User: The target is a SET domain-containing protein-lysine N-methyltransferase from Acidobacteriota bacterium.

Target sequence: MEKVVVHDSAIHGRGVFAARRIEPGEVIIDGCREVLNDEALEALPPEERIFISVMDGQNILMKPPARFVNHSCNPNARGTDRRDIAIRVIEAGEEVTVDYVAEHVPGLRLQCNCRAPNCRGLLVVPASSQE

Starting nanobody, numbered sequentially along the chain: QVQLVESGGGLAKPGGSLRLSCVATGTITPYSNRGWYRQAPGKDRELVAEILHTGKINYADSVKGRFTISRDDAKNAVYLQMSDLKSEDTAVYYCNIRQLDLAGAGGDPHEYWGQGTRVTVSS

Computed backbone of the complex, before any changes:
């Protein structure tokens, strides 16, 4: 039985949604993250190379469904280098979200559309503007 | 609407140099991979060089050591310094930017292409 389904999201693009009730501590997505060395990275099609994240100095290819997990300032899951794990009850039909800032993604600048009640909006390290 | 404007192409002699520039009009995010492709007459378009949003740089084997790619996020730009030009470098060069939407990692990248700038290397 699939725990999740991917479809259109009110947050952004597509998102990952619980297909059934998920309990705290339950593994939602296991894997879908592949460590790549430089040679493997260069061998990827260009359209796949946009899904590379850097974690602990390693290149990680995010695969479906993990690549579709959206950010929330009030998340219901947390990510690791291998898994997405529920941190509270996630009801069927509820979108699975993680906090990309709390997951320590280096150099990430994030416009947040999570629509959480306490959403901070755009998280930006101040930098030179581009018109 | 994002548009990519290439410049810097033209005629060069073997062993010469050219610098290609590509500047985007509109908003380009830091989560962008920027690169240069080329297409010679009768050949398929091929990757020349790219810089990933992570900072990793990739070059085609045919240009390693001769071409240098760089980017300027403040100017929405990507550059290609071409040195030691050879006749087989003759092609139309295209700027490419692929980026993720900043609203999240939702897997819907946007892709933009320039109209191309011609480079001709002839003795």
């Amino acid at each position: 039985m699939e725990k999740v389904v991917v479809h259109d999201s009110a947050i952004h693009g597509r998102g990952v949604f619980a297909a059934r009730r998920i309990e705290p501590g339950e593994v939602i997505i296991d894997g879908c993250r592949e460590v790549l060395n430089d040679e493997a990275l260069e061998a990827l099609p260009p359209e796949e190379r946009i899904f590379i994240s850097v974690m602990d100095g390693q290149n990680i290819l995010m695969k479906p469904p993990a690549r579709f997990v959206n950010h929330s300032c009030n998340p219901n899951a947390r990510g690791t280098d291998r898994r997405d794990i529920a941190i509270r009850v996630i009801e069927a039909g509820e979108e699975v979200t993680v906090d990309y800032v709390a997951e320590h993604v280096p150099g990430l600048r994030l416009q947040c559309n999570c629509r959480a009640p306490n959403c901070r909006g755009l998280l930006v390290v101040p930098a030179s503007s581009q018109e | 609407q994002v548009q990519l404007v290439e410049s810097g192409g033209g005629l060069a002699k073997p062993g010469g140099s050219l610098r290609l520039s590509c500047v985007a009009t509109g908003t380009i995010t830091p989560y962008s991979n920027r690169g240069w492709y080329r297409q010679a007459p009768g050949k398929d378009r091929e990757l020349v060089a790219e810089i990933l949003h992570t900072g990793k740089i990739n070059y085609a084997d045919s240009v390693k050591g001769r071409f240098t790619i760089s980017r300027d996020d403040a100017k929405n730009a990507v550059y290609l310094q071409m040195s030691d030009l050879k006749s087989e470098d003759t092609a139309v060069y295209y700027c490419n930017i692929r980026q993720l939407d900043l609203a999240g990692a939702g897997g819907d990248p946007h892709e933009y292409w320039g109209q191309g700038t011609r480079v001709t290397v002839s003795s």

Advisor: All structures and binding effects here are predicted by computation, not measured in a laboratory.

User: What does A103N do in the binder's CDR3?

Advisor: It ranks about the same, so the starting design remains the current lead. Ala103 touches the target's His12, while Asn103 touches its Leu110 instead, apparently an even trade.

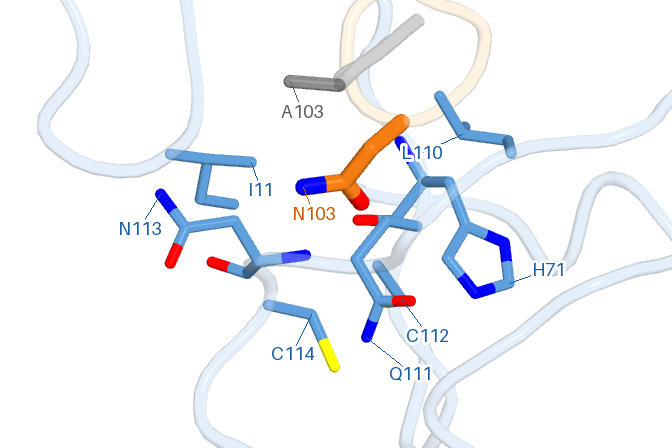
A103N near target Leu110 and His71, with the old side chain gray, the new one orange and target residues blue. Only one of the repeated predictions is pictured each time, with dashes for its possible hydrogen bonds; the text goes by what most predictions agree on, which may be fewer bonds.

User: And L102Y, next door?

Advisor: This is a predicted gain, and the variant becomes the current lead. Leu102 only grazes target residues Arg109 to Gln111, whereas Tyr102 rests against the target's Tyr100 and Leu108. The broad aromatic ring probably covers that hydrophobic surface better.

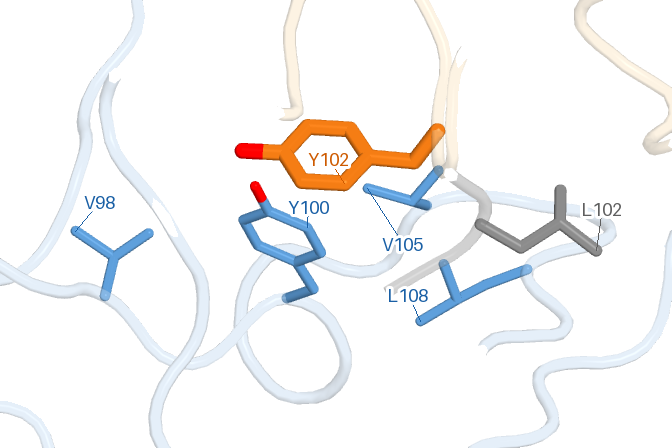
L102Y near target Tyr100 and Leu108, with the old binder overlaid on the new pose.

User: What about N58L in CDR2?

Advisor: It ranks better and is carried forward with Tyr102. Asn58 hardly reaches the target's Glu42 and Arg49, but Leu58 lies against both. Although their tips are charged, these side chains have nonpolar stems, which may be what suits leucine.

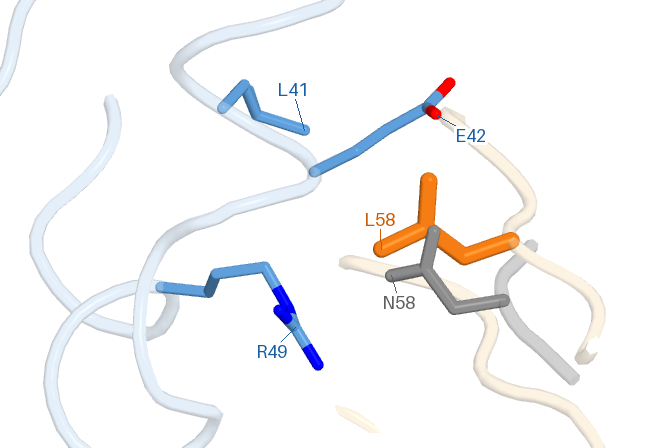
N58L beside target Leu41, Glu42 and Arg49.

User: How does P30V in CDR1 compare?

Advisor: The ranking is essentially unchanged, and Pro30 stays. Proline and valine both just brush the target's Gly107, so there seems little to win or lose.

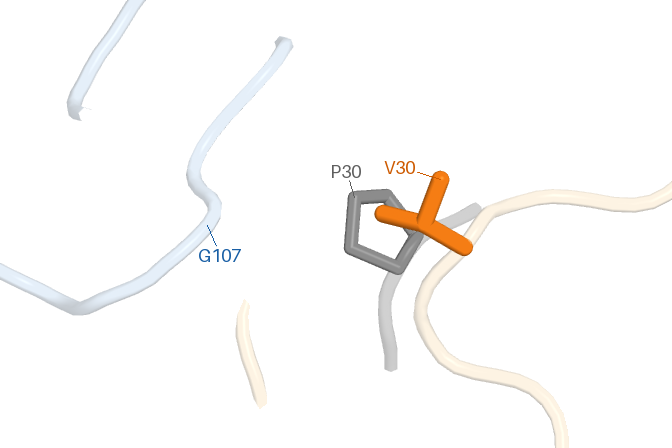
P30V near target Gly107.

User: What happens with A103P, G104F and D108E together in CDR3?

Advisor: They bring a predicted gain, and all three join the current lead. In the previous lead, Ala103 and Gly104 make only glancing contact. Now Pro103 nestles against the target's Tyr100, Leu108 and Leu110, and Phe104 against its Ser53, Met55, Met62 and Val105. Glu108 keeps the salt bridge that Asp108 made with target Arg14.

The binder's Tyr102 also adds contact with target Asn70 and a hydrogen bond to the His71 backbone, while its Tyr31 switches a backbone hydrogen bond from target Pro106 to Arg109. Burying more hydrophobic surface plausibly helps, but no single edit can be credited.

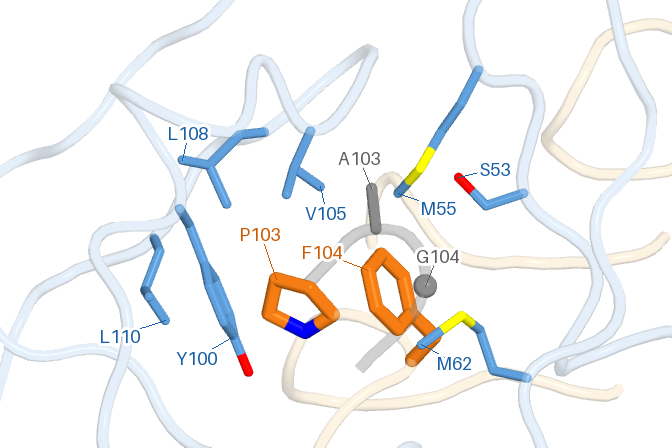
G104F and A103P among target Ser53, Met55, Met62, Tyr100, Val105, Leu108 and Leu110.

User: What does N33Y do in CDR1?

Advisor: It ranks far worse, so Asn33 stays. The asparagine hydrogen-bonds to the backbone of target Arg49 and touches Ile50; tyrosine merely leans on Arg49. The binder's His53 also trades its backbone bond to Ile50 for simple contact, and its Arg98 leaves target Glu47 and Ile50. The ring is probably too bulky for this close-fitting site.

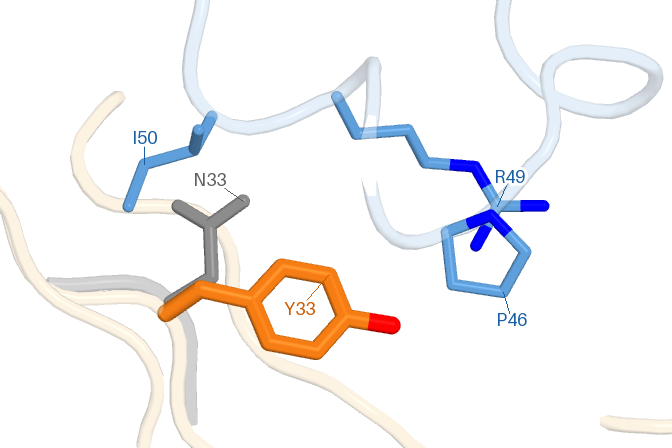
N33Y beside target Pro46, Arg49 and Ile50.

User: How about T54K and L58Q in CDR2, with A105G in CDR3?

Advisor: The combination is a predicted loss and is not kept. Thr54 lies along target Ile52, Ser53 and Val54; lysine retains only Val54, adding a hydrogen bond to the Pro106 backbone. Gln58 keeps target Arg49 but loses Glu42. Gly105 preserves alanine's backbone bond to target Arg67 and adds one to Tyr100. The new bonds may not repay the lost packing, though the edits' effects cannot be separated.

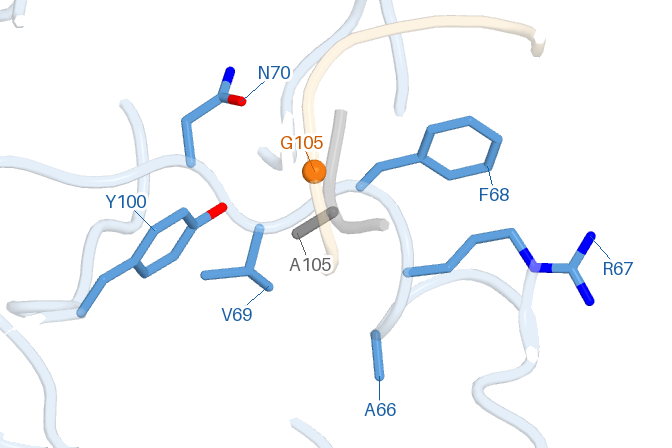
A105G near target Arg67, Asn70 and Tyr100.

User: And Y31N in CDR1?

Advisor: This variant ranks worse than the current lead and is dropped. Tyr31 hydrogen-bonds to the backbone of target Arg109, whereas Asn31 only skims Ile50 and Gly107. Asparagine can form hydrogen bonds too, but is probably too short to make this one.

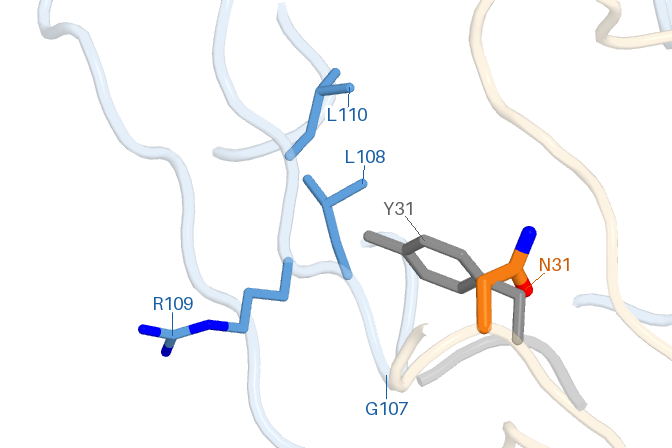
Y31N near target residues Gly107 to Leu110.

User: What comes of L52F in CDR2, plus D101Y and P109L in CDR3?

Advisor: A large predicted loss, so none is kept. Phe52 retains leucine's contacts with target Leu41 and Arg49 and adds Ile52. Tyr101 gives up aspartate's hydrogen bond to target His12 and makes little contact in return. Leu109 holds target Ile50, as proline did, but exchanges Phe51 for Glu47, and the binder's Arg98 slips from Glu47 and Ile50 to Pro46. The lost bond, crowding or a less rigid loop could each contribute.

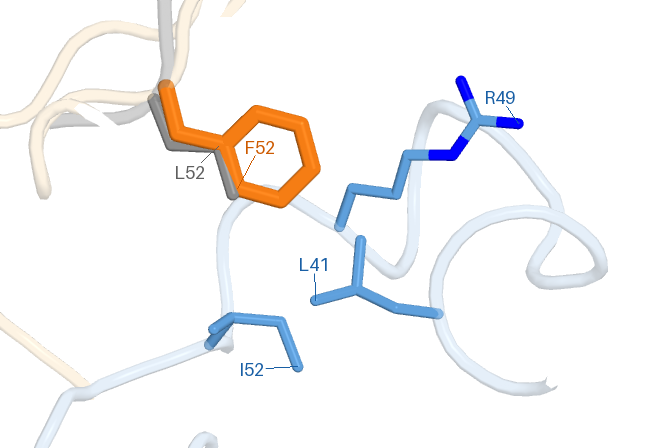
L52F beside target Leu41, Arg49 and Ile52.

User: What about L100F in CDR3?

Advisor: It ranks worse, and the binder keeps Leu100. Both side chains sit against target Ile50 and Phe51, so the difference seems to lie elsewhere. The binder's Asp101 loses its bond to target His12, and its Tyr102 lets go of Asn70 and the His71 backbone. The larger ring may nudge the loop out of place.

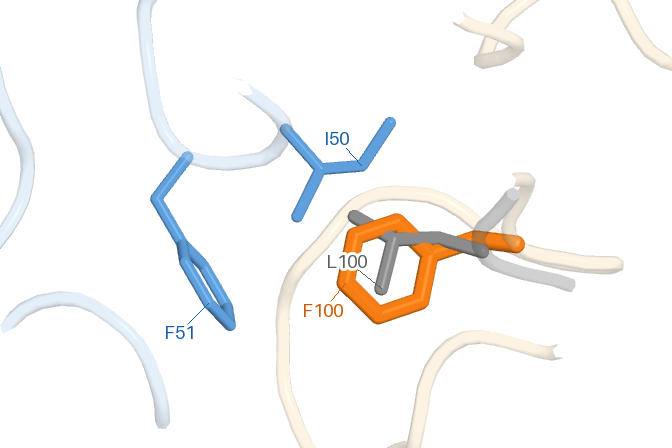
L100F beside target Ile50 and Phe51.

User: How do Y31S, D101Y and Y102F fare together?

Advisor: They rank far worse and are set aside. Ser31 loses the bond to the target's Arg109 backbone. Phe102, lacking a hydroxyl, makes no bond to the His71 backbone and touches just target Tyr100 and Val105. Tyr101 replaces the bond to target His12 with packing against His12 and Leu110 and bonds to the Gln111 and Asn113 backbones. The whole pose shifts as well, so blame is hard to assign.

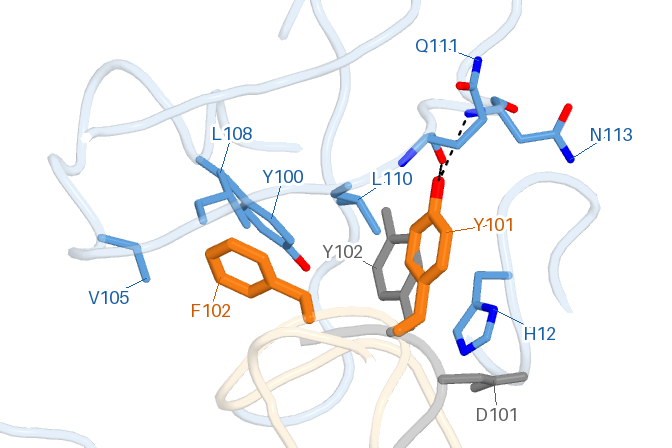
Y102F and D101Y near target His12, Tyr100, Val105, Leu110, Gln111 and Asn113.

User: And Y31T and S32E in CDR1, with L58G in CDR2?

Advisor: The result is a predicted loss, leaving the current lead in place. Thr31 touches target Ile50 instead of bonding to Arg109, and Glu32, like serine, scarcely meets Ile50. Gly58 has no side chain to replace leucine's contacts with target Glu42 and Arg49. The changes at 31 and 58 are both plausible causes.

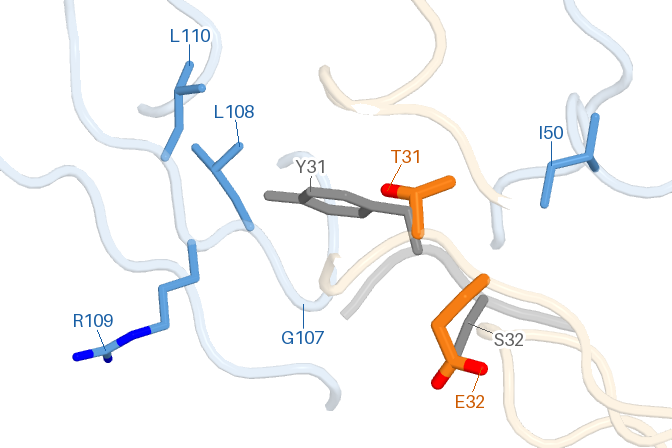
Y31T and S32E near target Ile50 and Arg109.

User: What does Y31D do alone?

Advisor: It ranks worse, so Tyr31 stays. Asp31 loses the bond to the target's Arg109 backbone and only brushes Ile50, while the binder's Pro103 parts from target Tyr100. No salt bridge with Arg109 appears, suggesting that reach matters more here than charge.

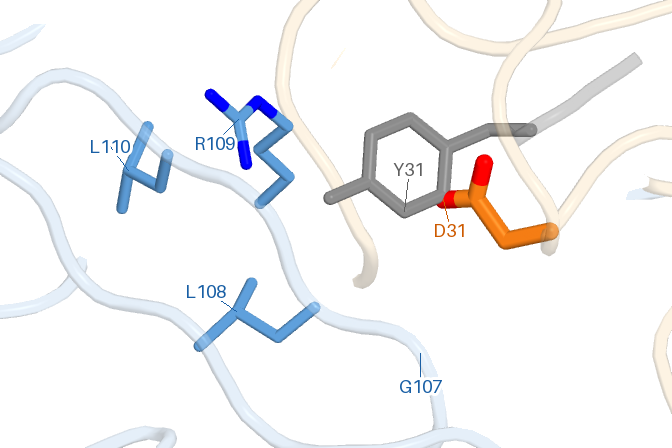
Y31D near target residues Gly107 to Leu110.

User: What about H53L in CDR2?

Advisor: That is a predicted loss, and His53 is retained. Histidine hydrogen-bonds to the backbone of target Ile50 and Ile52, while leucine's nonpolar side chain simply rests against Ile50. The binder's Asp101 also loses its bond to target His12. Despite the hydrophobic neighbors, this spot appears to need a partner for exposed backbone.

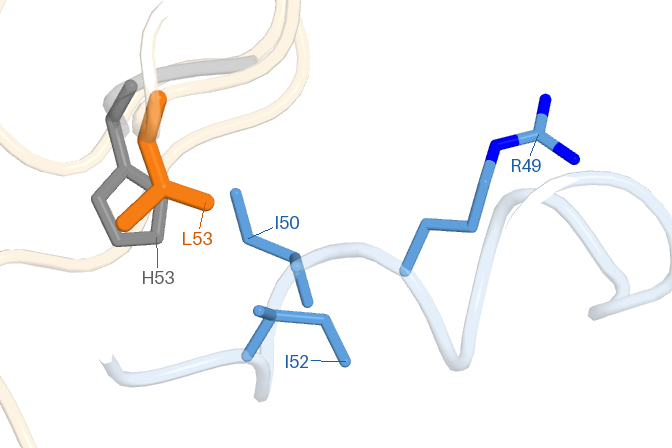
H53L beside target Arg49, Ile50 and Ile52.

User: How do Y102I, G106Y and G107Y in CDR3 compare?

Advisor: The variant ranks worse and is not adopted. Ile102 touches target Tyr100 and Leu108 but loses tyrosine's bond to the His71 backbone. Where the glycines made little contact, Tyr106 meets target Val69 and Tyr100, and Tyr107 meets His12, Tyr100 and Leu110. However, the pose shifts, and the binder's Tyr31 and Asp101 lose their hydrogen bonds. The added rings may displace established contacts, though no edit is isolated.

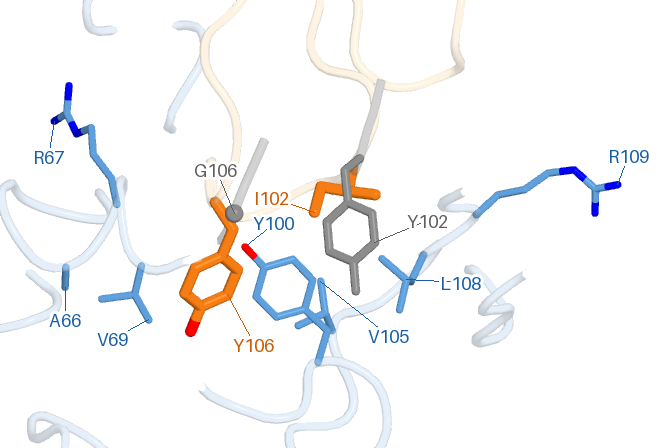
G106Y and Y102I near target Val69, Tyr100 and Leu108, with the old binder overlaid on the new pose.

User: Which design ranks best overall?

Advisor: The one carrying N58L, L102Y, A103P, G104F and D108E. It ranks far better than the start, and its predicted interface is moderately confident.

Final sequence: QVQLVESGGGLAKPGGSLRLSCVATGTITPYSNRGWYRQAPGKDRELVAEILHTGKILYADSVKGRFTISRDDAKNAVYLQMSDLKSEDTAVYYCNIRQLDYPFAGGEPHEYWGQGTRVTVSS

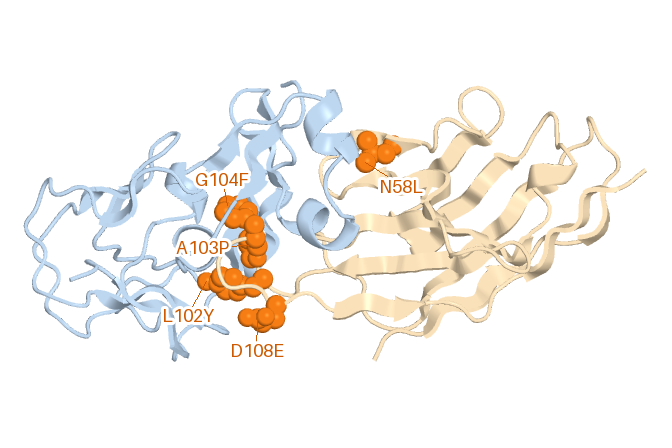
The final complex, with the target pale blue, the binder pale orange and side chains that differ from the start as orange spheres.

User: What does this target want from a binder?

Advisor: The predictions favor hydrophobic coverage alongside well-placed hydrogen bonds. In CDR3, they favor Tyr102 and Pro103 over the target's Tyr100 and Leu110, with Phe104 by its Met55, Met62 and Val105, although Pro103 and Phe104 appear only as part of a group. Leucine suits binder position 100, against target Ile50 and Phe51, and position 58, against Glu42 and Arg49.

For target backbone, they favor a long hydrogen-bonding side chain at binder position 31 (Tyr), a compact amide at 33 (Asn) and a polar ring at 53 (His). The binder's Glu50, Lys56 and Glu108 form salt bridges with target Arg49, Asp38 and Arg14, and its Asp101 bonds to His12, though their individual worth is untested.

The predictions argue against aromatic bulk at binder positions 33 and 100, short side chains at 31, a nonpolar replacement at 53, and combinations that add contacts while disturbing the existing hydrogen bonds.